# Designing a nanobody against a DUF5753 domain-containing protein

The target was a DUF5753 domain-containing protein: MNTWATWTTQGVLAGHGGVRTVEVGVITGDLTLHTMWIDGEARLTVQYSGALDWFTVEGSPVPAADEATAREVHQRMVEAVKTGGGATAPAQG

The starting nanobody, numbered sequentially along its chain like the target: QLQLVESGGGLVQAGGSMRLSCAASRNLLLFYVGWHRQAPGKQRELVAKIIAESTEYADSVKGRFTISRDNTKNTVYLQMNSLKVEDTAVYYCAATDIPTGREYWGQGTQVTVSS

Computed backbone of the complex, before any changes:
Amino acid sequence: MNTWATWTTQGVLAGHGGVRTVEVGVITGDLTLHTMWIDGEARLTVQYSGALDWFTVEGSPVPAADEATAREVHQRMVEAVKTGGGATAPAQG
Amino acid sequence: QLQLVESGGGLVQAGGSMRLSCAASRNLLLFYVGWHRQAPGKQRELVAKIIAESTEYADSVKGRFTISRDNTKNTVYLQMNSLKVEDTAVYYCAATDIPTGREYWGQGTQVTVSS
């Protein structure tokens, strides 16, 4: 399928305990979040702001039946990262 | 900033199989990747592309070619089965950075299918 949408939020300051990633474990600090909605899923990735490499948020991908749901998932993930505590992808997309 | 290196090309008899690899210098999580080919005297054409796990194929290769990716190895593959003489071409890997739209190309690998 060729229909997809993305959202990026830069400058998200992770709360204590950071966000869990598949590739490198927990990361924290000034983070940039990216969500791609494609094929009924929201795929969540994160990088240290300004870096080149992206990492998969644990629990990604999550179901998202439409673009609006995936956008909401993105916003919930931003808030989860700000909370920290080893944040993972929101349980419901 | 992203380097792509194709490998796996060569000479194969019609009806045979071959697997091409596209190794990236860094992870491809936020790239969509395509295989293109250019036969002598023809324009370069998209053969297959992958966005996340969603795939698309040119009609001429559907059912014979499979694009896949292994993000842990920063590599995209093109499995080519039931090869035909008309599949003879230079095959190129191209990756597009989703946030910026910037495109990166490999050097190409020759695939020659003999009858």

All structures and binding outcomes here were predicted by computation, and none was measured.

## Round 1: L29→I

The substitution L29→I changed a CDR1 leucine that lay against the target's F55. Predicted affinity rose, and the variant became the best design so far. I29 touched the target's E23 and W54 instead. Isoleucine branches closer to the backbone than leucine, and that shape probably suited this surface better.

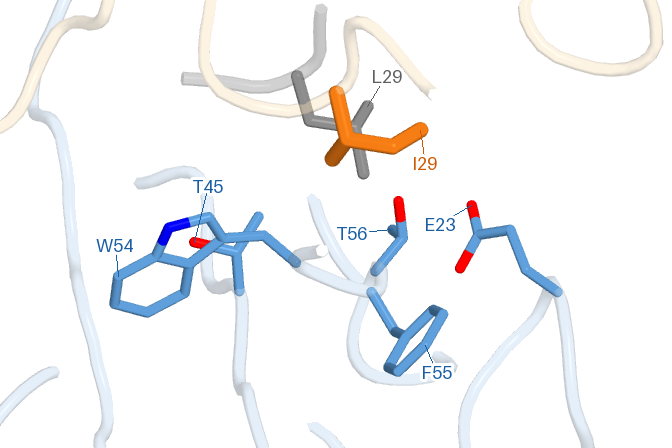
L29→I near target E23, W54 and F55, with the old side chain gray, the new one orange and target residues blue. Here and below, any dashes link polar atoms that lie close in one sampled model; some don't hold up in repeat predictions, and the text doesn't count them.

## Round 2: L30→F

Next door in CDR1, L30→F replaced a leucine resting on the target's H34 and W54. The modelled interaction got much weaker, so L30 stayed. The variant could not be placed reliably on the target, leaving its contacts unknown. A rigid phenyl ring may have been too bulky beside those two target rings.

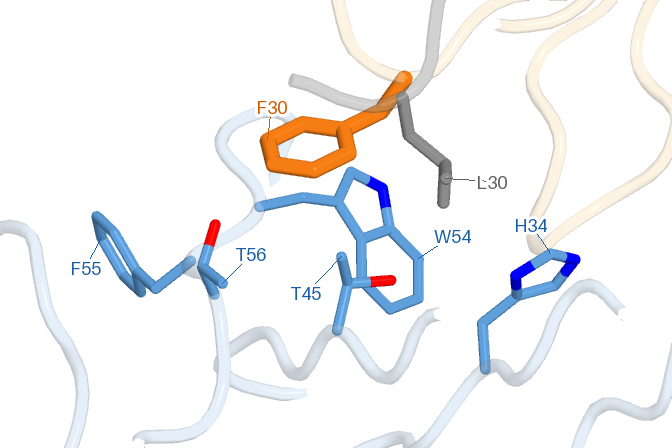
L30→F with target H34, T45 and W54.

## Round 3: E56→D

In CDR2, E56→D shortened an acidic side chain that touched the target's M1. Predicted affinity was essentially unchanged, and E56 was retained. D56 still reached M1, while the target's W4 gained contact with binder I51 and lost it with binder I98. Keeping both the charge and the local contact probably made the difference in length unimportant.

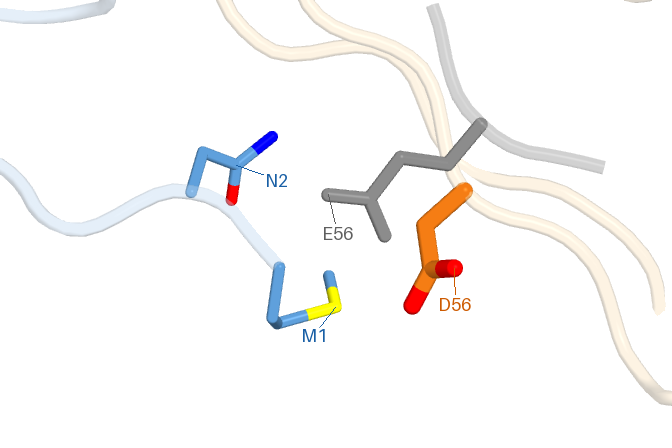
E56→D beside target M1 and N2.

## Round 4: N27→R and I29→Y

This round combined N27→R and I29→Y in CDR1. N27 had touched the target's D53 and hydrogen-bonded to the backbone of its W54, while I29 had met target E23 and W54. Predicted affinity fell sharply, and neither substitution was kept. No trustworthy binding arrangement emerged. A lost hydrogen bond or crowding by the larger side chains could have been responsible, but the two effects could not be separated.

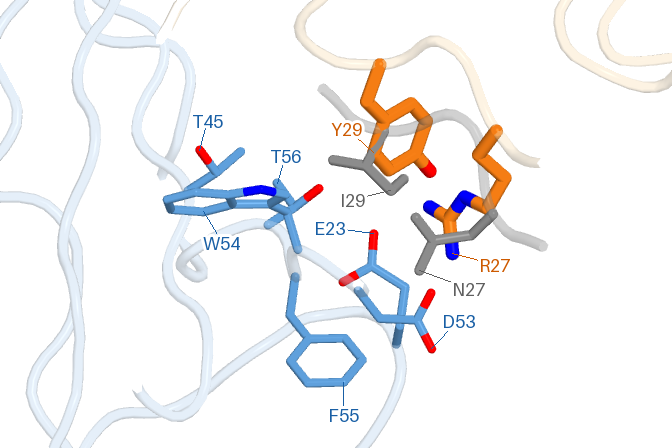
N27→R and I29→Y near target E23, D53 and W54.

## Round 5: A52→G and P99→I

A52→G removed a CDR2 methyl group that touched the target's R43, and P99→I replaced a CDR3 proline lying against the target's W54. Together they made the modelled interaction far weaker and were discarded. G52 only grazed R43, whereas I99 reached target H34 as well as W54. Lost packing at position 52 or greater flexibility in either loop might explain the result, though neither substitution was tested alone.

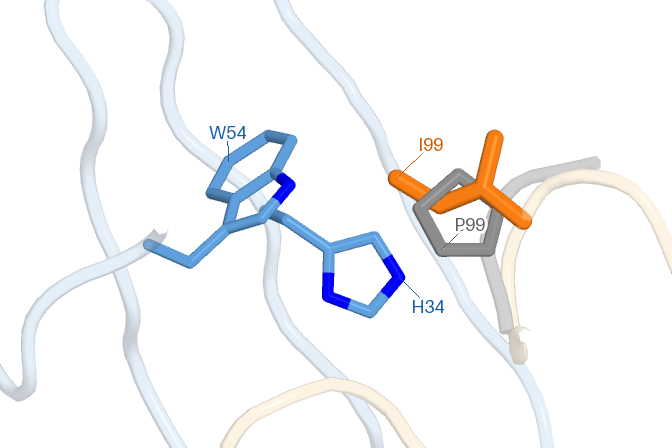
P99→I beside target H34 and W54.

## Round 6: N27→I and K49→F

N27→I replaced the CDR1 asparagine that contacted target D53 and the W54 backbone, while K49→F replaced a CDR2 lysine touching target M1. A large fall in predicted affinity followed, leaving the best design so far unchanged. The model was too uncertain to show new contacts. Isoleucine lacks asparagine's hydrogen-bonding amide, which may have mattered, but the new ring at position 49 could also have been at fault.

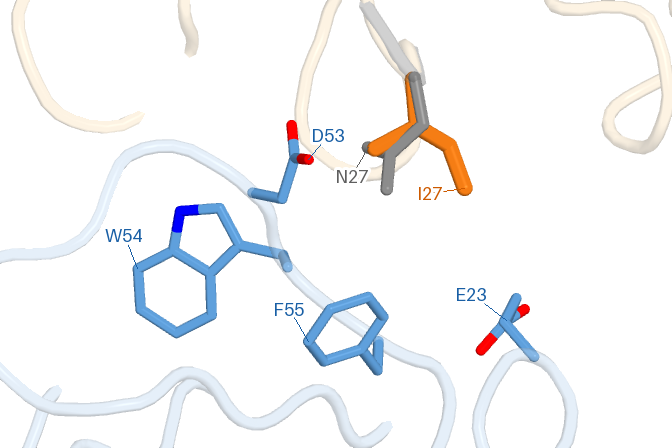
N27→I, laid onto the earlier design's pose, near target D53, W54 and F55.

## Round 7: L30→H

With L30→H, a polar ring took the place of the binder leucine that met target H34 and W54. Predicted affinity dropped steeply, and leucine was kept. There was no dependable model of the complex. Since phenylalanine had also fared badly, polarity alone seemed an unlikely cause; a flat ring may simply have fitted poorly here.

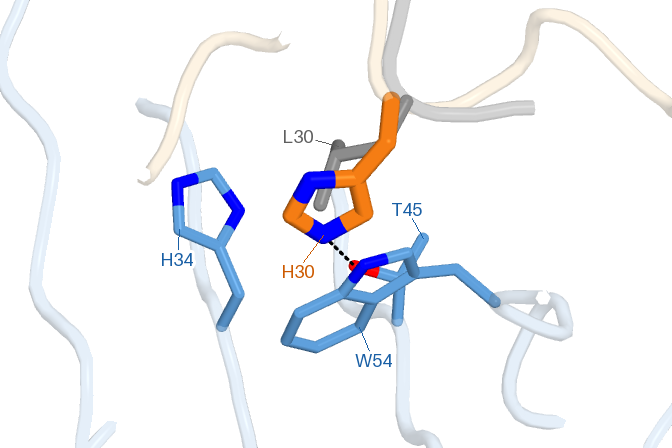
L30→H among target H34, T45 and W54.

## Round 8: A52→Y

The substitution A52→Y enlarged the small CDR2 residue touching the target's R43. The modelled interaction got stronger, and Y52 joined I29 in the best design so far. Tyrosine kept the R43 contact and also reached target M36. Its broad ring probably covered methionine and arginine surface that a methyl group had left exposed.

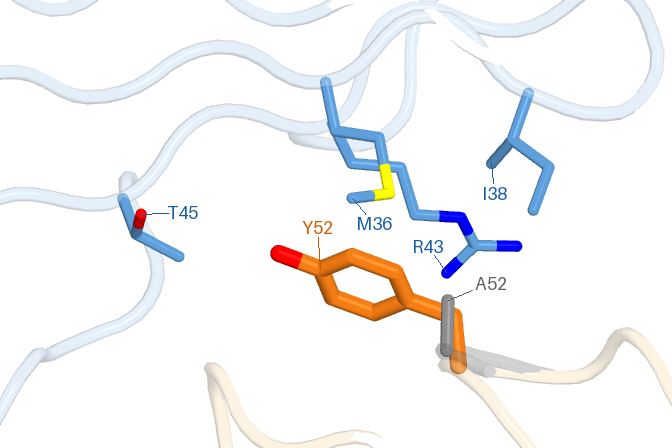
A52→Y with target M36, I38, R43 and T45.

## Round 9: I29→L

I29→L restored the starting residue at a binder position that now touched only target E23. Predicted affinity fell a long way, so I29 remained. Leucine contacted the target's T45, W54 and F55, but binder R26 lost its salt bridge to target D53, and binder P99 lost contact with W54. Accommodating leucine apparently cost more elsewhere than it gained locally.

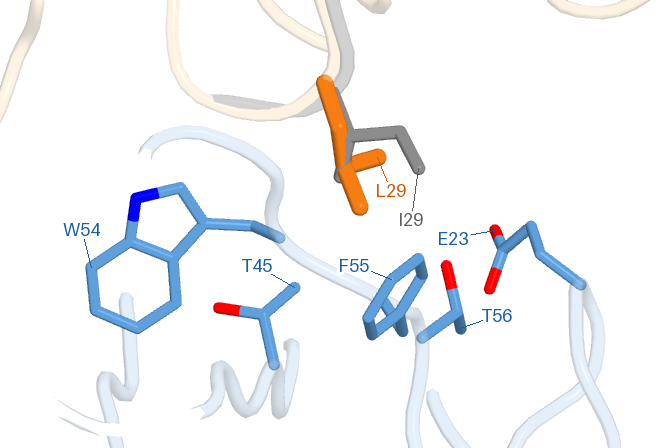
I29→L near target E23, T45, W54 and F55.

## Round 10: E53→G

In CDR2, E53→G removed a glutamate that formed a salt bridge with the target's R43. The result was a much weaker modelled interaction, and the substitution was dropped. Glycine scarcely reached R43, and the contacts of binder K49 with target M1 and binder I98 with target W4 also disappeared. Losing the charge pair, perhaps along with a looser loop, likely unsettled the wider interface.

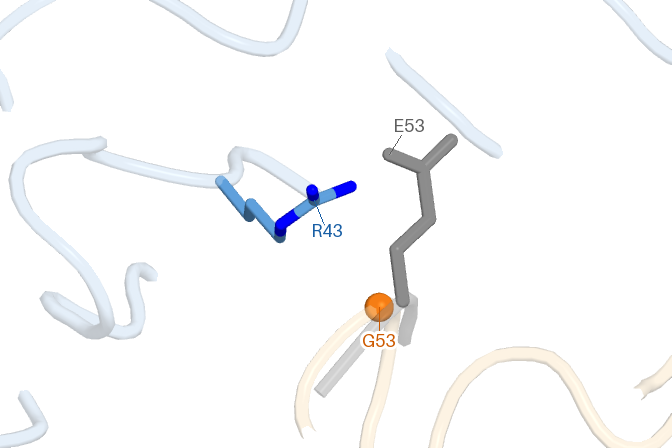
E53→G beside target R43.

## Round 11: P99→Y

P99→Y exchanged the CDR3 proline on target W54 for a tyrosine. Predicted affinity rose, and the substitution was carried forward. Y99 still touched W54, reached target T8 and hydrogen-bonded to target Q10. Meanwhile the target's W4 switched partners from binder I98 to binder Y32. A ring for packing, tipped with a hydroxyl for hydrogen bonding, plausibly suited this partly aromatic, partly polar patch.

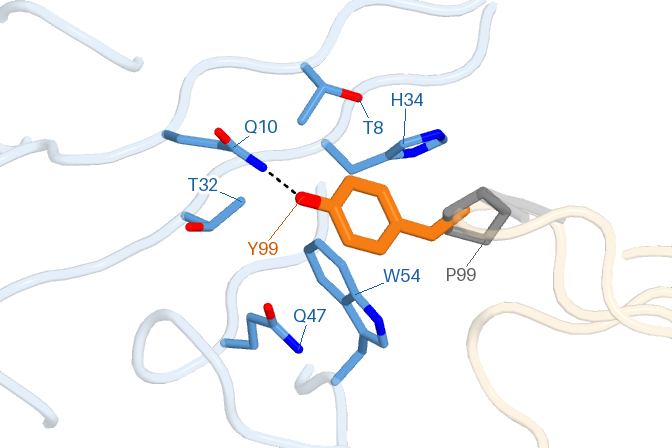
P99→Y with target T8, Q10 and W54.

## Round 12: L30→T

L30→T put a smaller, polar residue where the binder's leucine met target H34 and W54. The modelled interaction weakened greatly, and L30 again stayed. How the variant would sit on the target was unclear. Threonine may have offered too little nonpolar surface; together with the phenylalanine and histidine results, this suggested a need for both leucine's shape and its hydrophobicity.

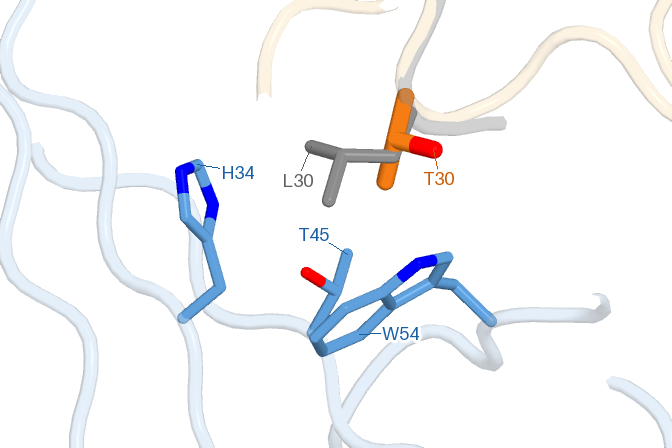
L30→T near target H34, T45 and W54.

## Round 13: E56→L

E56→L removed the charge from a CDR2 residue that by now only brushed target M1. Predicted affinity held about level, and the best design so far kept its glutamate. Leucine made fuller contact with M1 without evident benefit. As with aspartate, the result suggested that this position beside the target's chain end contributed little.

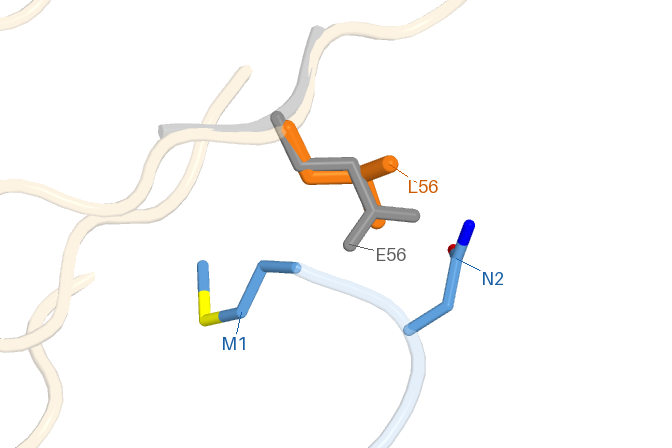
E56→L beside target M1 and N2.

## Round 14: Y32→L and I98→V

Two binder side chains shrank together: Y32→L in CDR1, where tyrosine touched target W4, and I98→V in CDR3, where isoleucine touched target M36. The modelled interaction strengthened, and both were kept. L32 made only glancing contact with target M1 and W4, while V98 stayed against M36. These contacts did not explain the gain, and neither substitution could be credited alone.

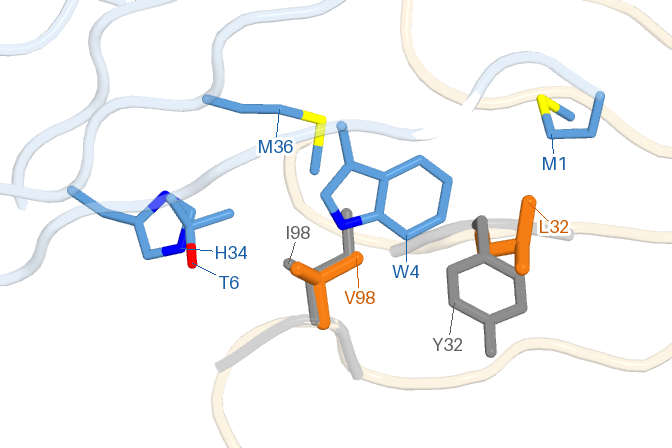
Y32→L and I98→V with target M1, W4 and M36.

## Round 15: I50→L

The substitution I50→L moved the branch point of a CDR2 side chain that hardly reached target M1. It made no appreciable difference to predicted affinity and was not adopted. L50 remained just as marginal, although binder I29 regained contact with target W4's distant neighbour in sequence, W54. Position 50 probably lay too far from the target for so modest a change to matter.

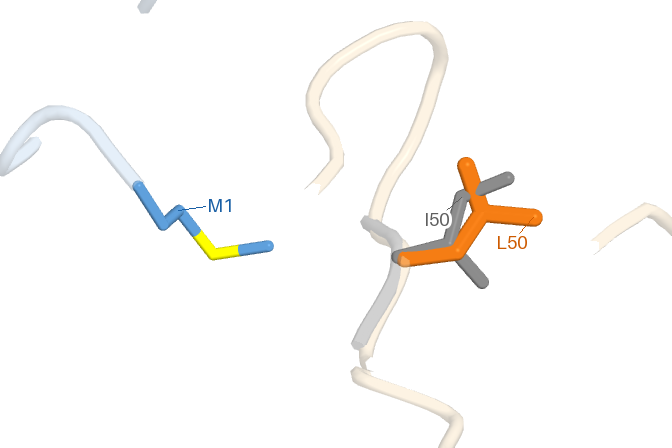
I50→L near target M1.

## Round 16: Y52→E

Y52→E placed an acid where the binder's tyrosine lay across target M36, R43 and T45. Predicted affinity fell heavily, so Y52 was retained. E52 kept contact with R43 and formed a salt bridge to it, but lost M36 and T45; elsewhere, binder I29 picked up target W54. The charge pair apparently could not replace the ring's broad packing.

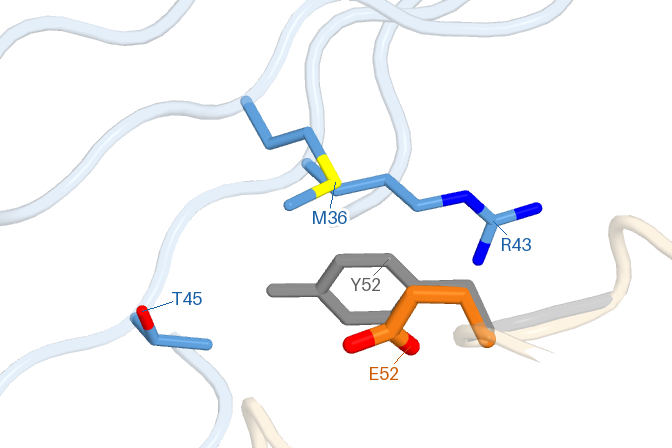
Y52→E with target M36, R43 and T45.

## What this target wants from a binder

The best design overall came from round 14. It carried L29→I, Y32→L, A52→Y, I98→V and P99→Y, with a confidently modelled interface and a predicted affinity far above that of the starting nanobody.

Its sequence was: QLQLVESGGGLVQAGGSMRLSCAASRNLILFLVGWHRQAPGKQRELVAKIIYESTEYADSVKGRFTISRDNTKNTVYLQMNSLKVEDTAVYYCAATDVYTGREYWGQGTQVTVSS

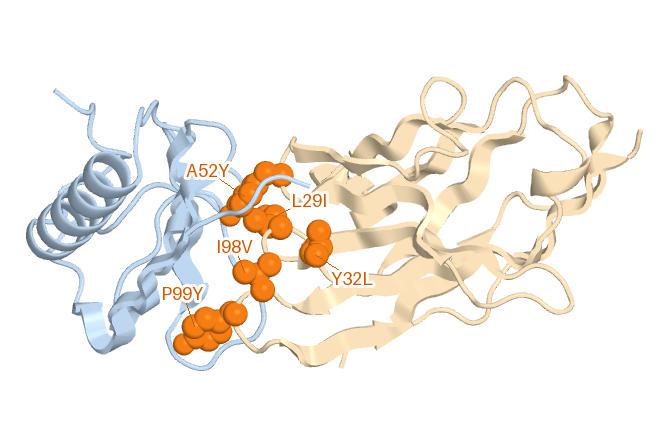
The whole final complex, with the target pale blue, the binder pale orange and side chains that differ from the start as orange spheres.

In CDR1, the predictions favored specific aliphatic shapes: isoleucine at 29 beside target E23, and leucine at 30 against target H34 and W54. Binder R26 and N27 supplied hydrogen bonds to the target backbone at L52 and W54, and R26 paired with target D53. Both variants that replaced N27 fared badly, though each carried a second substitution.

In the other loops, the predictions favored tyrosine at 52, spanning target M36, R43 and T45, and at 99, linking target T8, Q10 and W54. Binder I51 and V98 added nonpolar contact around target M36, and binder S54 hydrogen-bonded to target D39. Glutamate was preferred to glycine at binder position 53, although its salt bridge was not among the final contacts. The binder's L32 and V98 were supported only as a pair, while positions 50 and 56 were indifferent to the substitutions tried.

The changes to avoid, according to these predictions, were a ring or threonine at binder position 30, leucine at 29, glycine at 53, and trading the aromatic surface at 52 for a salt bridge.